Mutations in a nanobody designed against a bacterial DnaJ domain-containing protein

The surface covered by the nanobody was a largely helical face of a bacterial DnaJ domain-containing protein, formed by the start of the chain and a stretch near its middle. Nothing was measured in a laboratory: all structures and outcomes were computed predictions.

Target sequence: MEFEDLREALDVFSLTGKASLQEIKARHRALVKRHHPDAGGSENDRIREINAAYQILLAYCRDYRFSFSREEFLEQRPEERLRQQFAQDPIWGG

Starting nanobody: DVQLVESGGGLVQPGGSLRLSCAYSGSSYRRIGMDWYRQAPGKERELVAGIFFFRSSNADSTNYADSVKGRFTISRDSAKNTVYLQMNSLKPEDTAVYYCNAKLYSSYGEEEYWGQGTQVTVSS

Computed backbone of the complex, before any changes:
Amino acid sequence: MEFEDLREALDVFSLTGKASLQEIKARHRALVKRHHPDAGGSENDRIREINAAYQILLAYCRDYRFSFSREEFLEQRPEERLRQQFAQDPIWGG
Amino acid sequence: DVQLVESGGGLVQPGGSLRLSCAYSGSSYRRIGMDWYRQAPGKERELVAGIFFFRSSNADSTNYADSVKGRFTISRDSAKNTVYLQMNSLKPEDTAVYYCNAKLYSSYGEEEYWGQGTQVTVSS
């Protein structure tokens, strides 16, 4: 998979920043619903494009190598980062 | 410029099989729709099967007309720039001229190209 194919798949989904897998799945459902023939959509080719782009995004996510470090965990969980910050503060953390 | 070359048509008995090929060349586009249409005498051209893919992706989106589901399979070989239609369990009503169609997508819009057609005849 070349980066430009990933870039174009993101363009199909109008994704410009970070997104969770759940956000990608939700966007897919919305795009399919909008372009479905039963909903008055006239672009069956558009649904095929959306589905192909979706498979690229899923493949990227499926093969993503996560970090399981404390630093990455806290980066994804701002409330836990704040909780640990207070625990280290001598006045508040005790 | 894009060129489409179809092959594999012919005469076959009911229940038989044929494999159509559509070779394409001359495209740098990354978002590619390749479809097979057919047209029988006196009838409108109808979509048979389609495949949509990104040029360097292994993930394809396929679709089929209800009348051919379970009997026809569309696939591709990206190394050969070729799309295939495997037609099994052929029936007389499958008799038609089969056309390869390419739709190429970019930020500037889409382009569409048609092959010249290949005859498929299913008759005893």

Numbering is sequential along each chain, with no antibody scheme. Residues belong to the binder unless assigned to the target. The starting design, which had no reliably predicted binding position, served as the first lead.

According to the model, phenylalanine 54 to tyrosine in CDR2 with tyrosine 105 to phenylalanine in CDR3 likely diminished binding. One ring gained a hydroxyl and the other lost one, but neither design was placed reliably enough to explain the result. The starting design was retained.

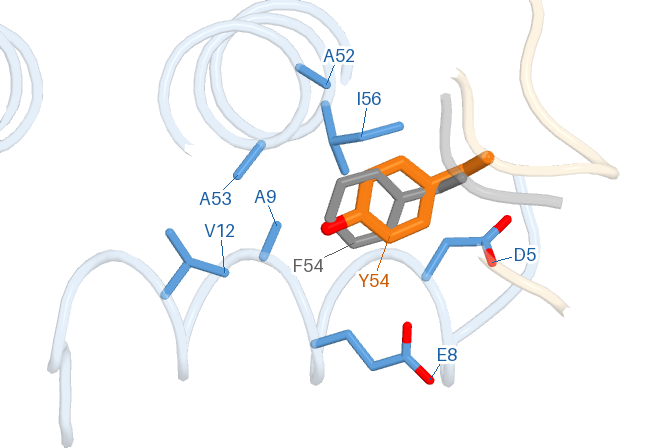
Phenylalanine 54 to tyrosine, with the old side chain gray, the new one orange, and target Asp5, Glu8, Ala9, Val12, Ala52, Ala53 and Ile56 blue. These views use one predicted model apiece and draw its polar contacts as dashes; the text goes by what most predictions agree on, which may be fewer bonds.

The predicted consequence of isoleucine 51 to leucine in CDR2 with lysine 103 to arginine in CDR3 was strengthened binding. A defined interface emerged, in which Arg103 lay against target Asp45 and formed a salt bridge with it, while Leu51 only grazed target Arg48. Arginine's broad guanidinium group pairs well with carboxylates, although its contribution was not isolated. This design became the current lead.

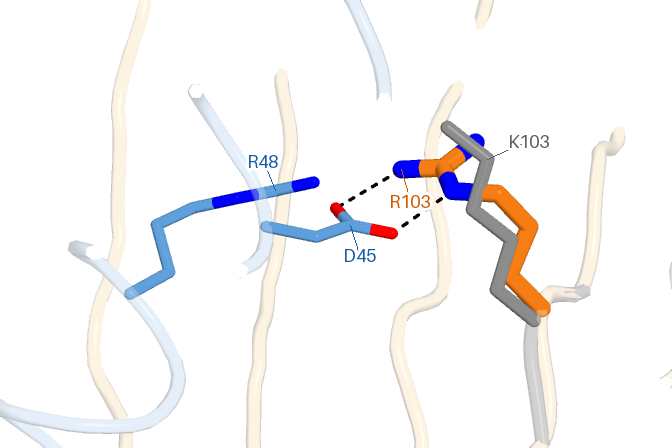
Lysine 103 to arginine, beside target Asp45 and Arg48.

Aspartate 35 to threonine in CDR1 with arginine 103 to methionine likely made the nanobody a looser binder than the current lead. Asp35 had formed a salt bridge with target Arg48, despite lying near the like-charged target Asp45, the partner of Arg103. Neutral replacements could preserve neither bridge, which may explain why the binder's placement became uncertain. Both were discarded.

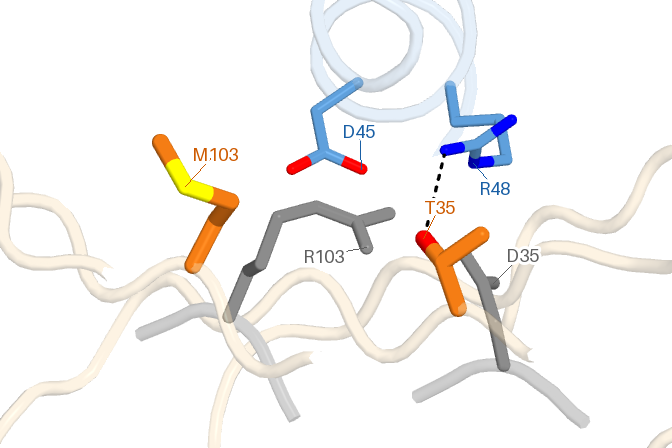
Aspartate 35 to threonine and arginine 103 to methionine, with target Asp45 and Arg48.

With arginine 30 to leucine in CDR1 and glycine 50 to isoleucine in CDR2, predicted binding went down sharply. Arg30 had formed salt bridges with target Glu2 and Asp5, and Gly50 had lightly touched target Arg48. Lost charge or crowding at position 50 could have contributed, but no dependable complex was obtained. The lead was unchanged.

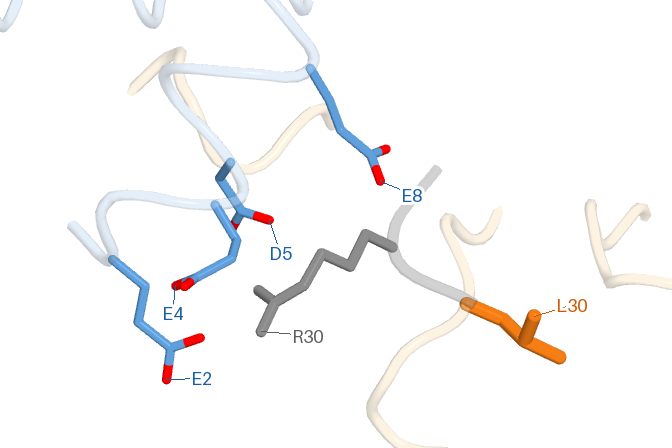
Arginine 30 to leucine, overlaid on the earlier design's pose, with target Glu2, Glu4, Asp5 and Glu8.

Carrying phenylalanine 52 to arginine in CDR2 and arginine 103 to histidine, the binder formed a far weaker modelled interaction than the current lead. Phe52 had rested on target Arg48 and Glu49, so arginine there risked repulsion from the former. The shorter, mostly neutral histidine probably could not maintain the bridge to target Asp45. The design lacked a settled orientation and was dropped.

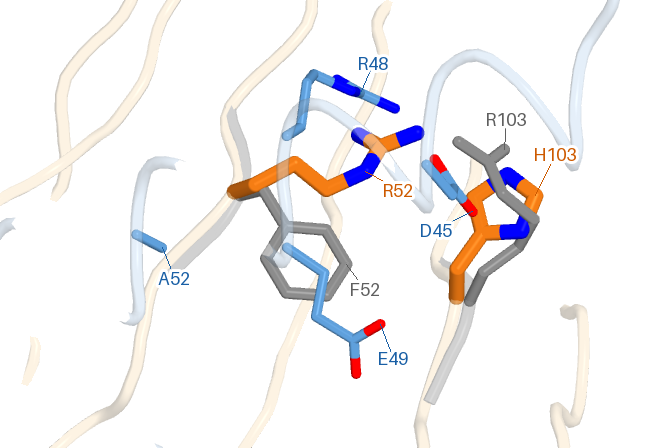
Phenylalanine 52 to arginine and arginine 103 to histidine, overlaid on the earlier pose, with target Asp45, Arg48, Glu49 and Ala52.

As a result of arginine 30 to histidine and arginine 31 to valine, predicted affinity decreased greatly. Arg31 had formed salt bridges with target Glu8 and Glu49 and leaned on target Val12. Removing both CDR1 charges from this acidic patch plausibly cost the binder its defined position. Neither mutation was kept.

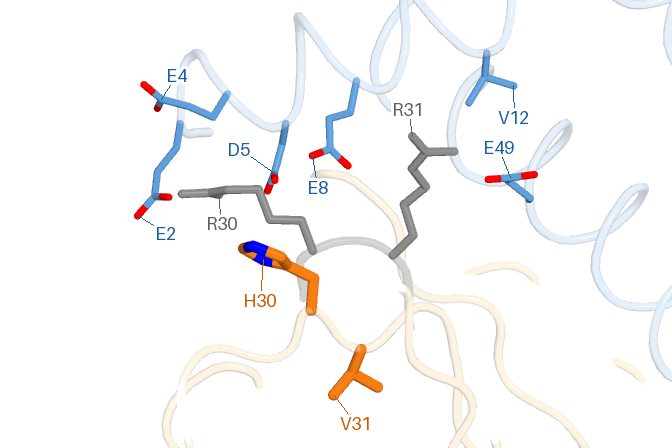
Arginine 30 to histidine and arginine 31 to valine, overlaid on the earlier pose, with target Glu2, Asp5, Glu8 and Glu49.

The model indicated that arginine 30 to phenylalanine with phenylalanine 52 to arginine likely diminished binding severely. The mutations removed the charge facing target Glu2 and Asp5 and the ring covering target Arg48 and Glu49. No credible complex remained to distinguish these losses, and the lead stood.

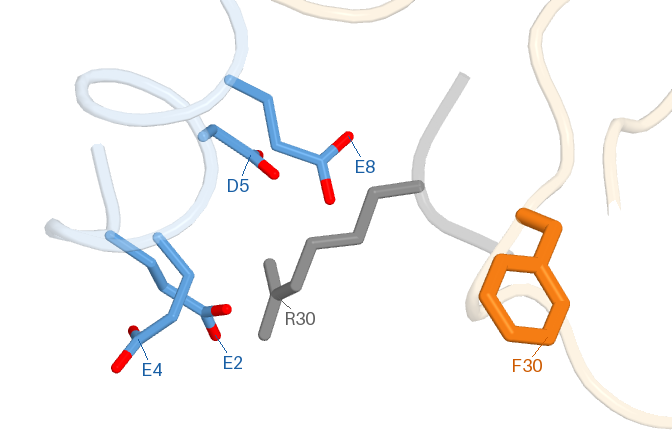
Arginine 30 to phenylalanine, overlaid on the earlier pose, with target Glu2, Glu4, Asp5 and Glu8.

The computed consequence of phenylalanine 52 to tryptophan, phenylalanine 54 to arginine and serine 56 to asparagine, all in CDR2, was weakened binding. Phe54 had covered target Ala9, Ala52, Ala53 and Ile56, a nonpolar patch probably ill suited to a charge, and Ser56 had hydrogen-bonded to target Glu2 and Asp5. The new contacts could not be established, and the design was set aside.

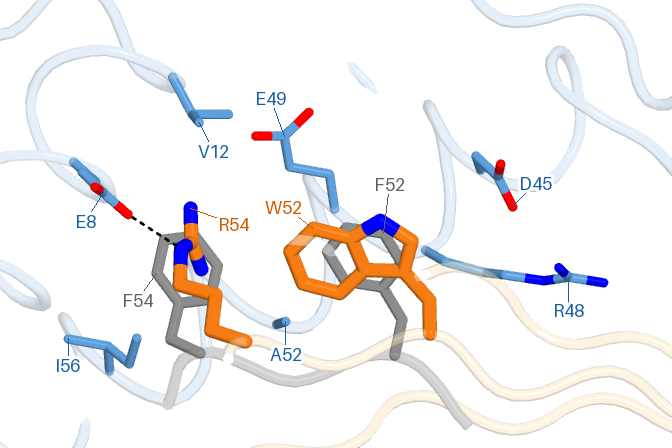
Phenylalanine 54 to arginine and phenylalanine 52 to tryptophan, with target Glu8, Arg48, Glu49, Ala52 and Ile56.

Aspartate 35 to asparagine with glutamate 110 to arginine in CDR3 likely made the nanobody a tighter binder. Asn35 replaced the salt bridge to target Arg48 with a hydrogen bond and removed a negative charge beside target Asp45. Framework Asn63 also came to rest on target Arg48. Position 110 made no persistent contact before or after, although its charge reversal may have suited the acidic surface. Both mutations were carried forward.

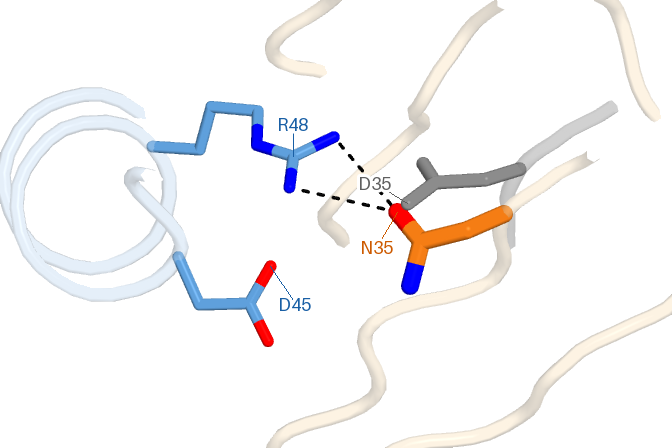
Aspartate 35 to asparagine, beside target Asp45 and Arg48.

With asparagine 35 to lysine and arginine 55 to serine in CDR2, predicted binding stayed about the same. Lys35 gained a salt bridge to target Asp45 but sat near the positive target Arg48, so attraction and repulsion may have cancelled. Either residue at position 55 merely brushed target Asp5. The current lead was retained.

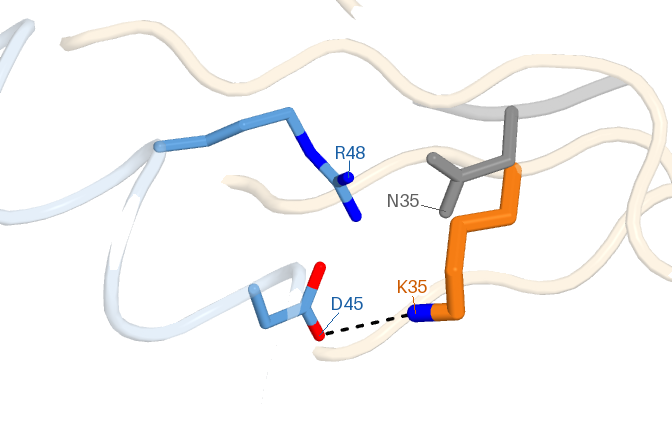
Asparagine 35 to lysine, beside target Asp45 and Arg48.

Carrying glycine 50 to threonine and serine 56 to phenylalanine, the binder was predicted to interact far more weakly than the current lead. Phenylalanine lacked the serine hydroxyl that had faced target Glu2 and Asp5, while threonine added bulk near target Arg48. Without a trustworthy placement, the cause remained open. Both were rejected.

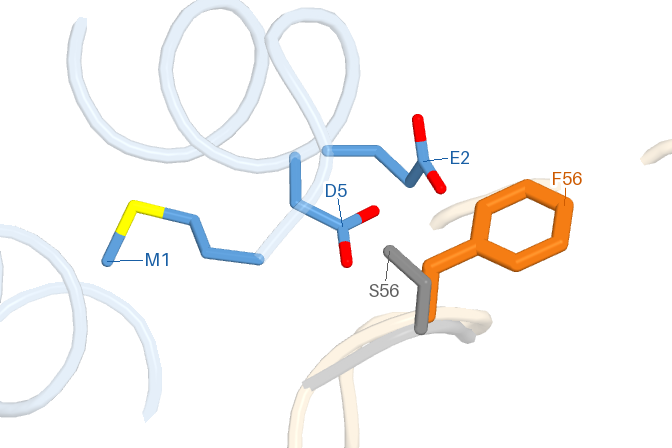
Serine 56 to phenylalanine, with target Met1, Glu2 and Asp5.

As a result of phenylalanine 52 to asparagine and phenylalanine 54 to leucine, computed affinity fell steeply. The smaller side chains presumably could not replace the rings over target Arg48, Glu49 and the neighbouring nonpolar patch. The binder lost its defined position, and the lead was unchanged.

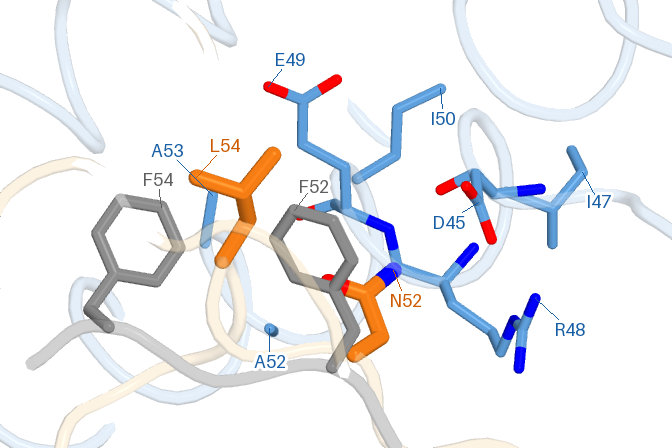
Phenylalanine 54 to leucine and phenylalanine 52 to asparagine, overlaid on the earlier pose, with target Arg48, Glu49, Ala52 and Ala53.

By the model's account, asparagine 35 to aspartate with phenylalanine 54 to isoleucine likely diminished binding. Asp35 restored both the bridge to target Arg48 and the like-charge pairing with target Asp45. Ile54 no longer reached target Ala9 or Ala52, and Ser56 lost hydrogen bonds to target Glu2 and Asp5. Added packing by Arg31 and Phe52 apparently did not compensate, and the design was dropped.

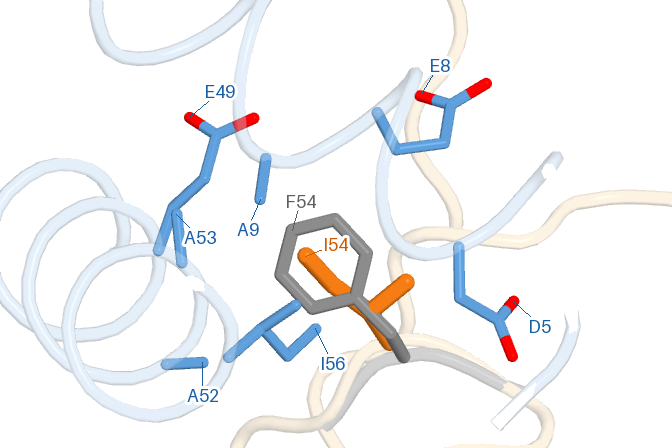
Phenylalanine 54 to isoleucine, with target Asp5, Glu8, Ala9, Ala52, Ala53 and Ile56.

The expected consequence of glycine 33 to alanine in CDR1, alanine 59 to isoleucine in CDR2 and serine 107 to histidine in CDR3 was strengthened binding. Ile59 kept the contact with target Gln55 and extended to target Ile56, plausibly adding hydrophobic burial. Ala33 just reached target Asp45, whereas His107 lacked serine's faint contact with target Asp11. All three entered the current lead.

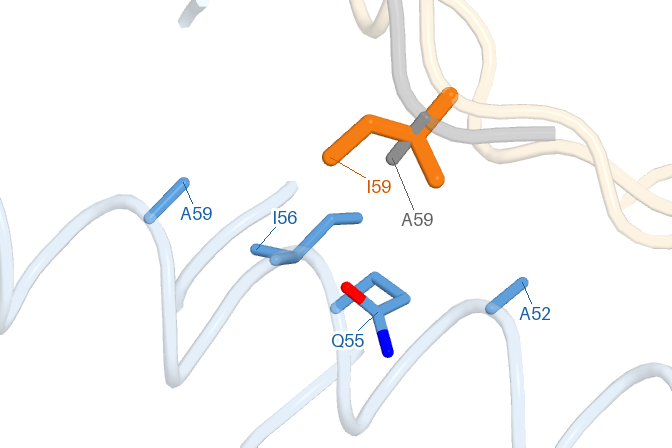
Binder alanine 59 to isoleucine, with the target's Ala52, Gln55, Ile56 and Ala59.

Serine 56 to leucine with tyrosine 105 to phenylalanine likely made the nanobody a much looser binder. Both positions still packed against the target, but their side-chain hydrogen bonds disappeared: from position 56 to target Asp5 and the target Glu2 backbone, and from position 105 to target Asp45. Arg30 also lost its bridge to target Glu2. These polar losses may explain the decline, and neither mutation was kept.

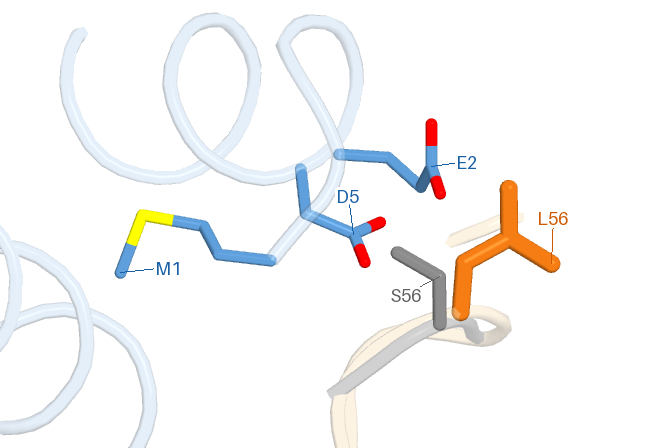
Serine 56 to leucine, with target Met1, Glu2 and Asp5.

With arginine 30 to valine and serine 56 to tyrosine, predicted binding went up. Val30 gave up the salt bridges to target Glu2 and Asp5 but still touched target Glu4 and Glu8. Tyr56 spread across target Glu2, Glu4 and Asp5 and made a backbone hydrogen bond with target Met1, while Arg31 gained a bridge to target Asp11. These gains apparently outweighed the lost bridges and serine hydrogen bonds, so neither Arg30 nor Ser56 was indispensable. This design became the current lead.

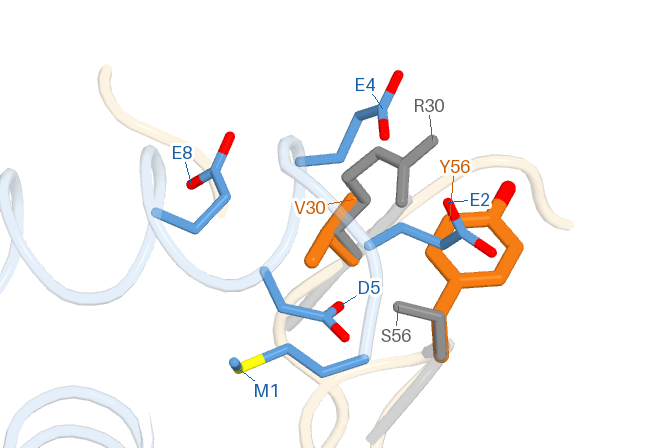
Serine 56 to tyrosine and arginine 30 to valine, with target Met1, Glu2, Glu4, Asp5 and Glu8.

Carrying leucine 51 to histidine and phenylalanine 52 to tryptophan, the binder formed a far weaker predicted interaction than the current lead. His51 made no lasting contact. Trp52 reached target Ala52 and hydrogen-bonded to the target Asp45 backbone, but Ile59 parted from target Ile56, and framework Ser61 from target Arg48. The larger ring may have displaced its neighbours. The design was rejected.

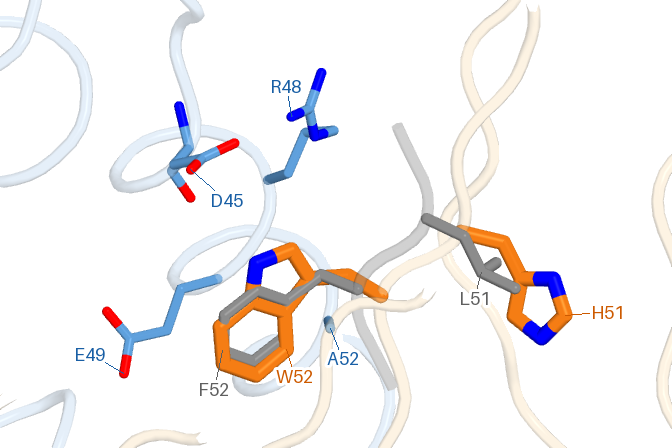
Phenylalanine 52 to tryptophan and leucine 51 to histidine, with target Asp45, Arg48, Glu49 and Ala52.

As a result of phenylalanine 52 to leucine and isoleucine 59 to threonine, modelled affinity decreased greatly. Phe52 had covered target Asp45, Arg48 and Glu49, and Ile59 had covered target Gln55 and Ile56. Reduced nonpolar surface was a plausible cause, although the binder could not be positioned with confidence. The lead was retained.

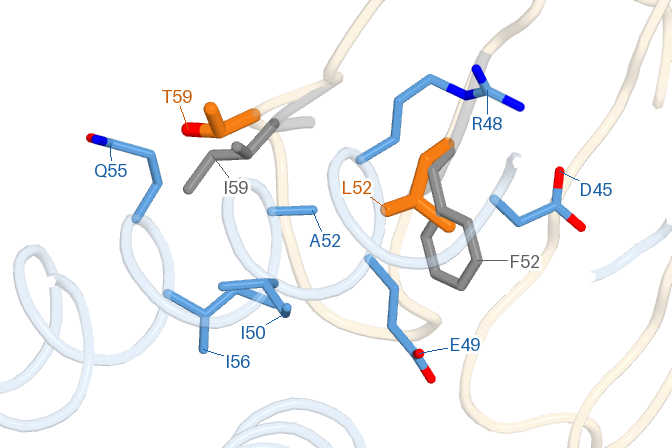
Phenylalanine 52 to leucine and isoleucine 59 to threonine, overlaid on the earlier pose, with target Asp45, Arg48, Glu49, Gln55 and Ile56.

The best design overall combined Val30, Ala33, Asn35, Leu51, Tyr56, Ile59, Arg103, His107 and Arg110. It was predicted to bind far better than the starting nanobody, with moderate confidence in its interface.

Final sequence: DVQLVESGGGLVQPGGSLRLSCAYSGSSYVRIAMNWYRQAPGKERELVAGLFFFRYSNIDSTNYADSVKGRFTISRDSAKNTVYLQMNSLKPEDTAVYYCNARLYSHYGREEYWGQGTQVTVSS

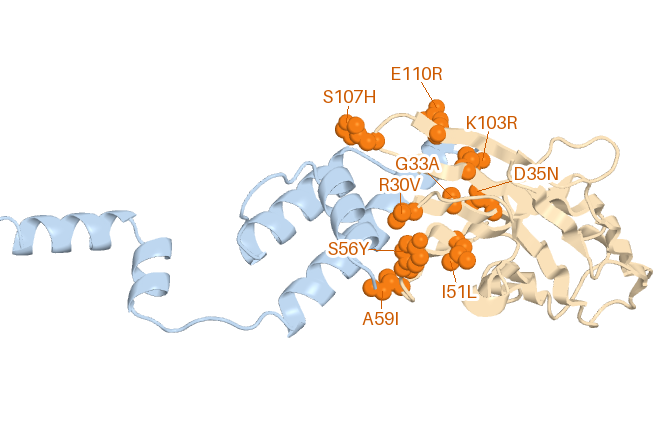
The final complex, with the target pale blue, the binder pale orange and side chains that differ from the start as orange spheres.

The predictions favored a hydrophobic CDR2 core: Phe54 on target Ala9, Ala52, Ala53 and Ile56, Phe52 across target Asp45, Arg48 and Glu49, and Ile59 against target Gln55 and Ile56. Tyr56, together with Val30, suited the start of the target chain. Around this core, the predictions favored arginines facing carboxylates, with Arg31 bridging target Glu8, Asp11 and Glu49, and Arg103 sharing target Asp45 with the Tyr105 hydroxyl. Target Arg48 was met by neutral hydrogen-bonding residues, namely Asn35, Ser61 and Asn63. In the final model, His107 and Arg110 also hydrogen-bonded to target Asp11 and Ser42, respectively.

The predictions disfavored designs that replaced either core phenylalanine, even with another aromatic residue, or that removed Arg31, Arg103 or the Tyr105 hydroxyl, enlarged Gly50, or placed an acid at position 35. Because mutations were always made in groups, each of these preferences remained an inference.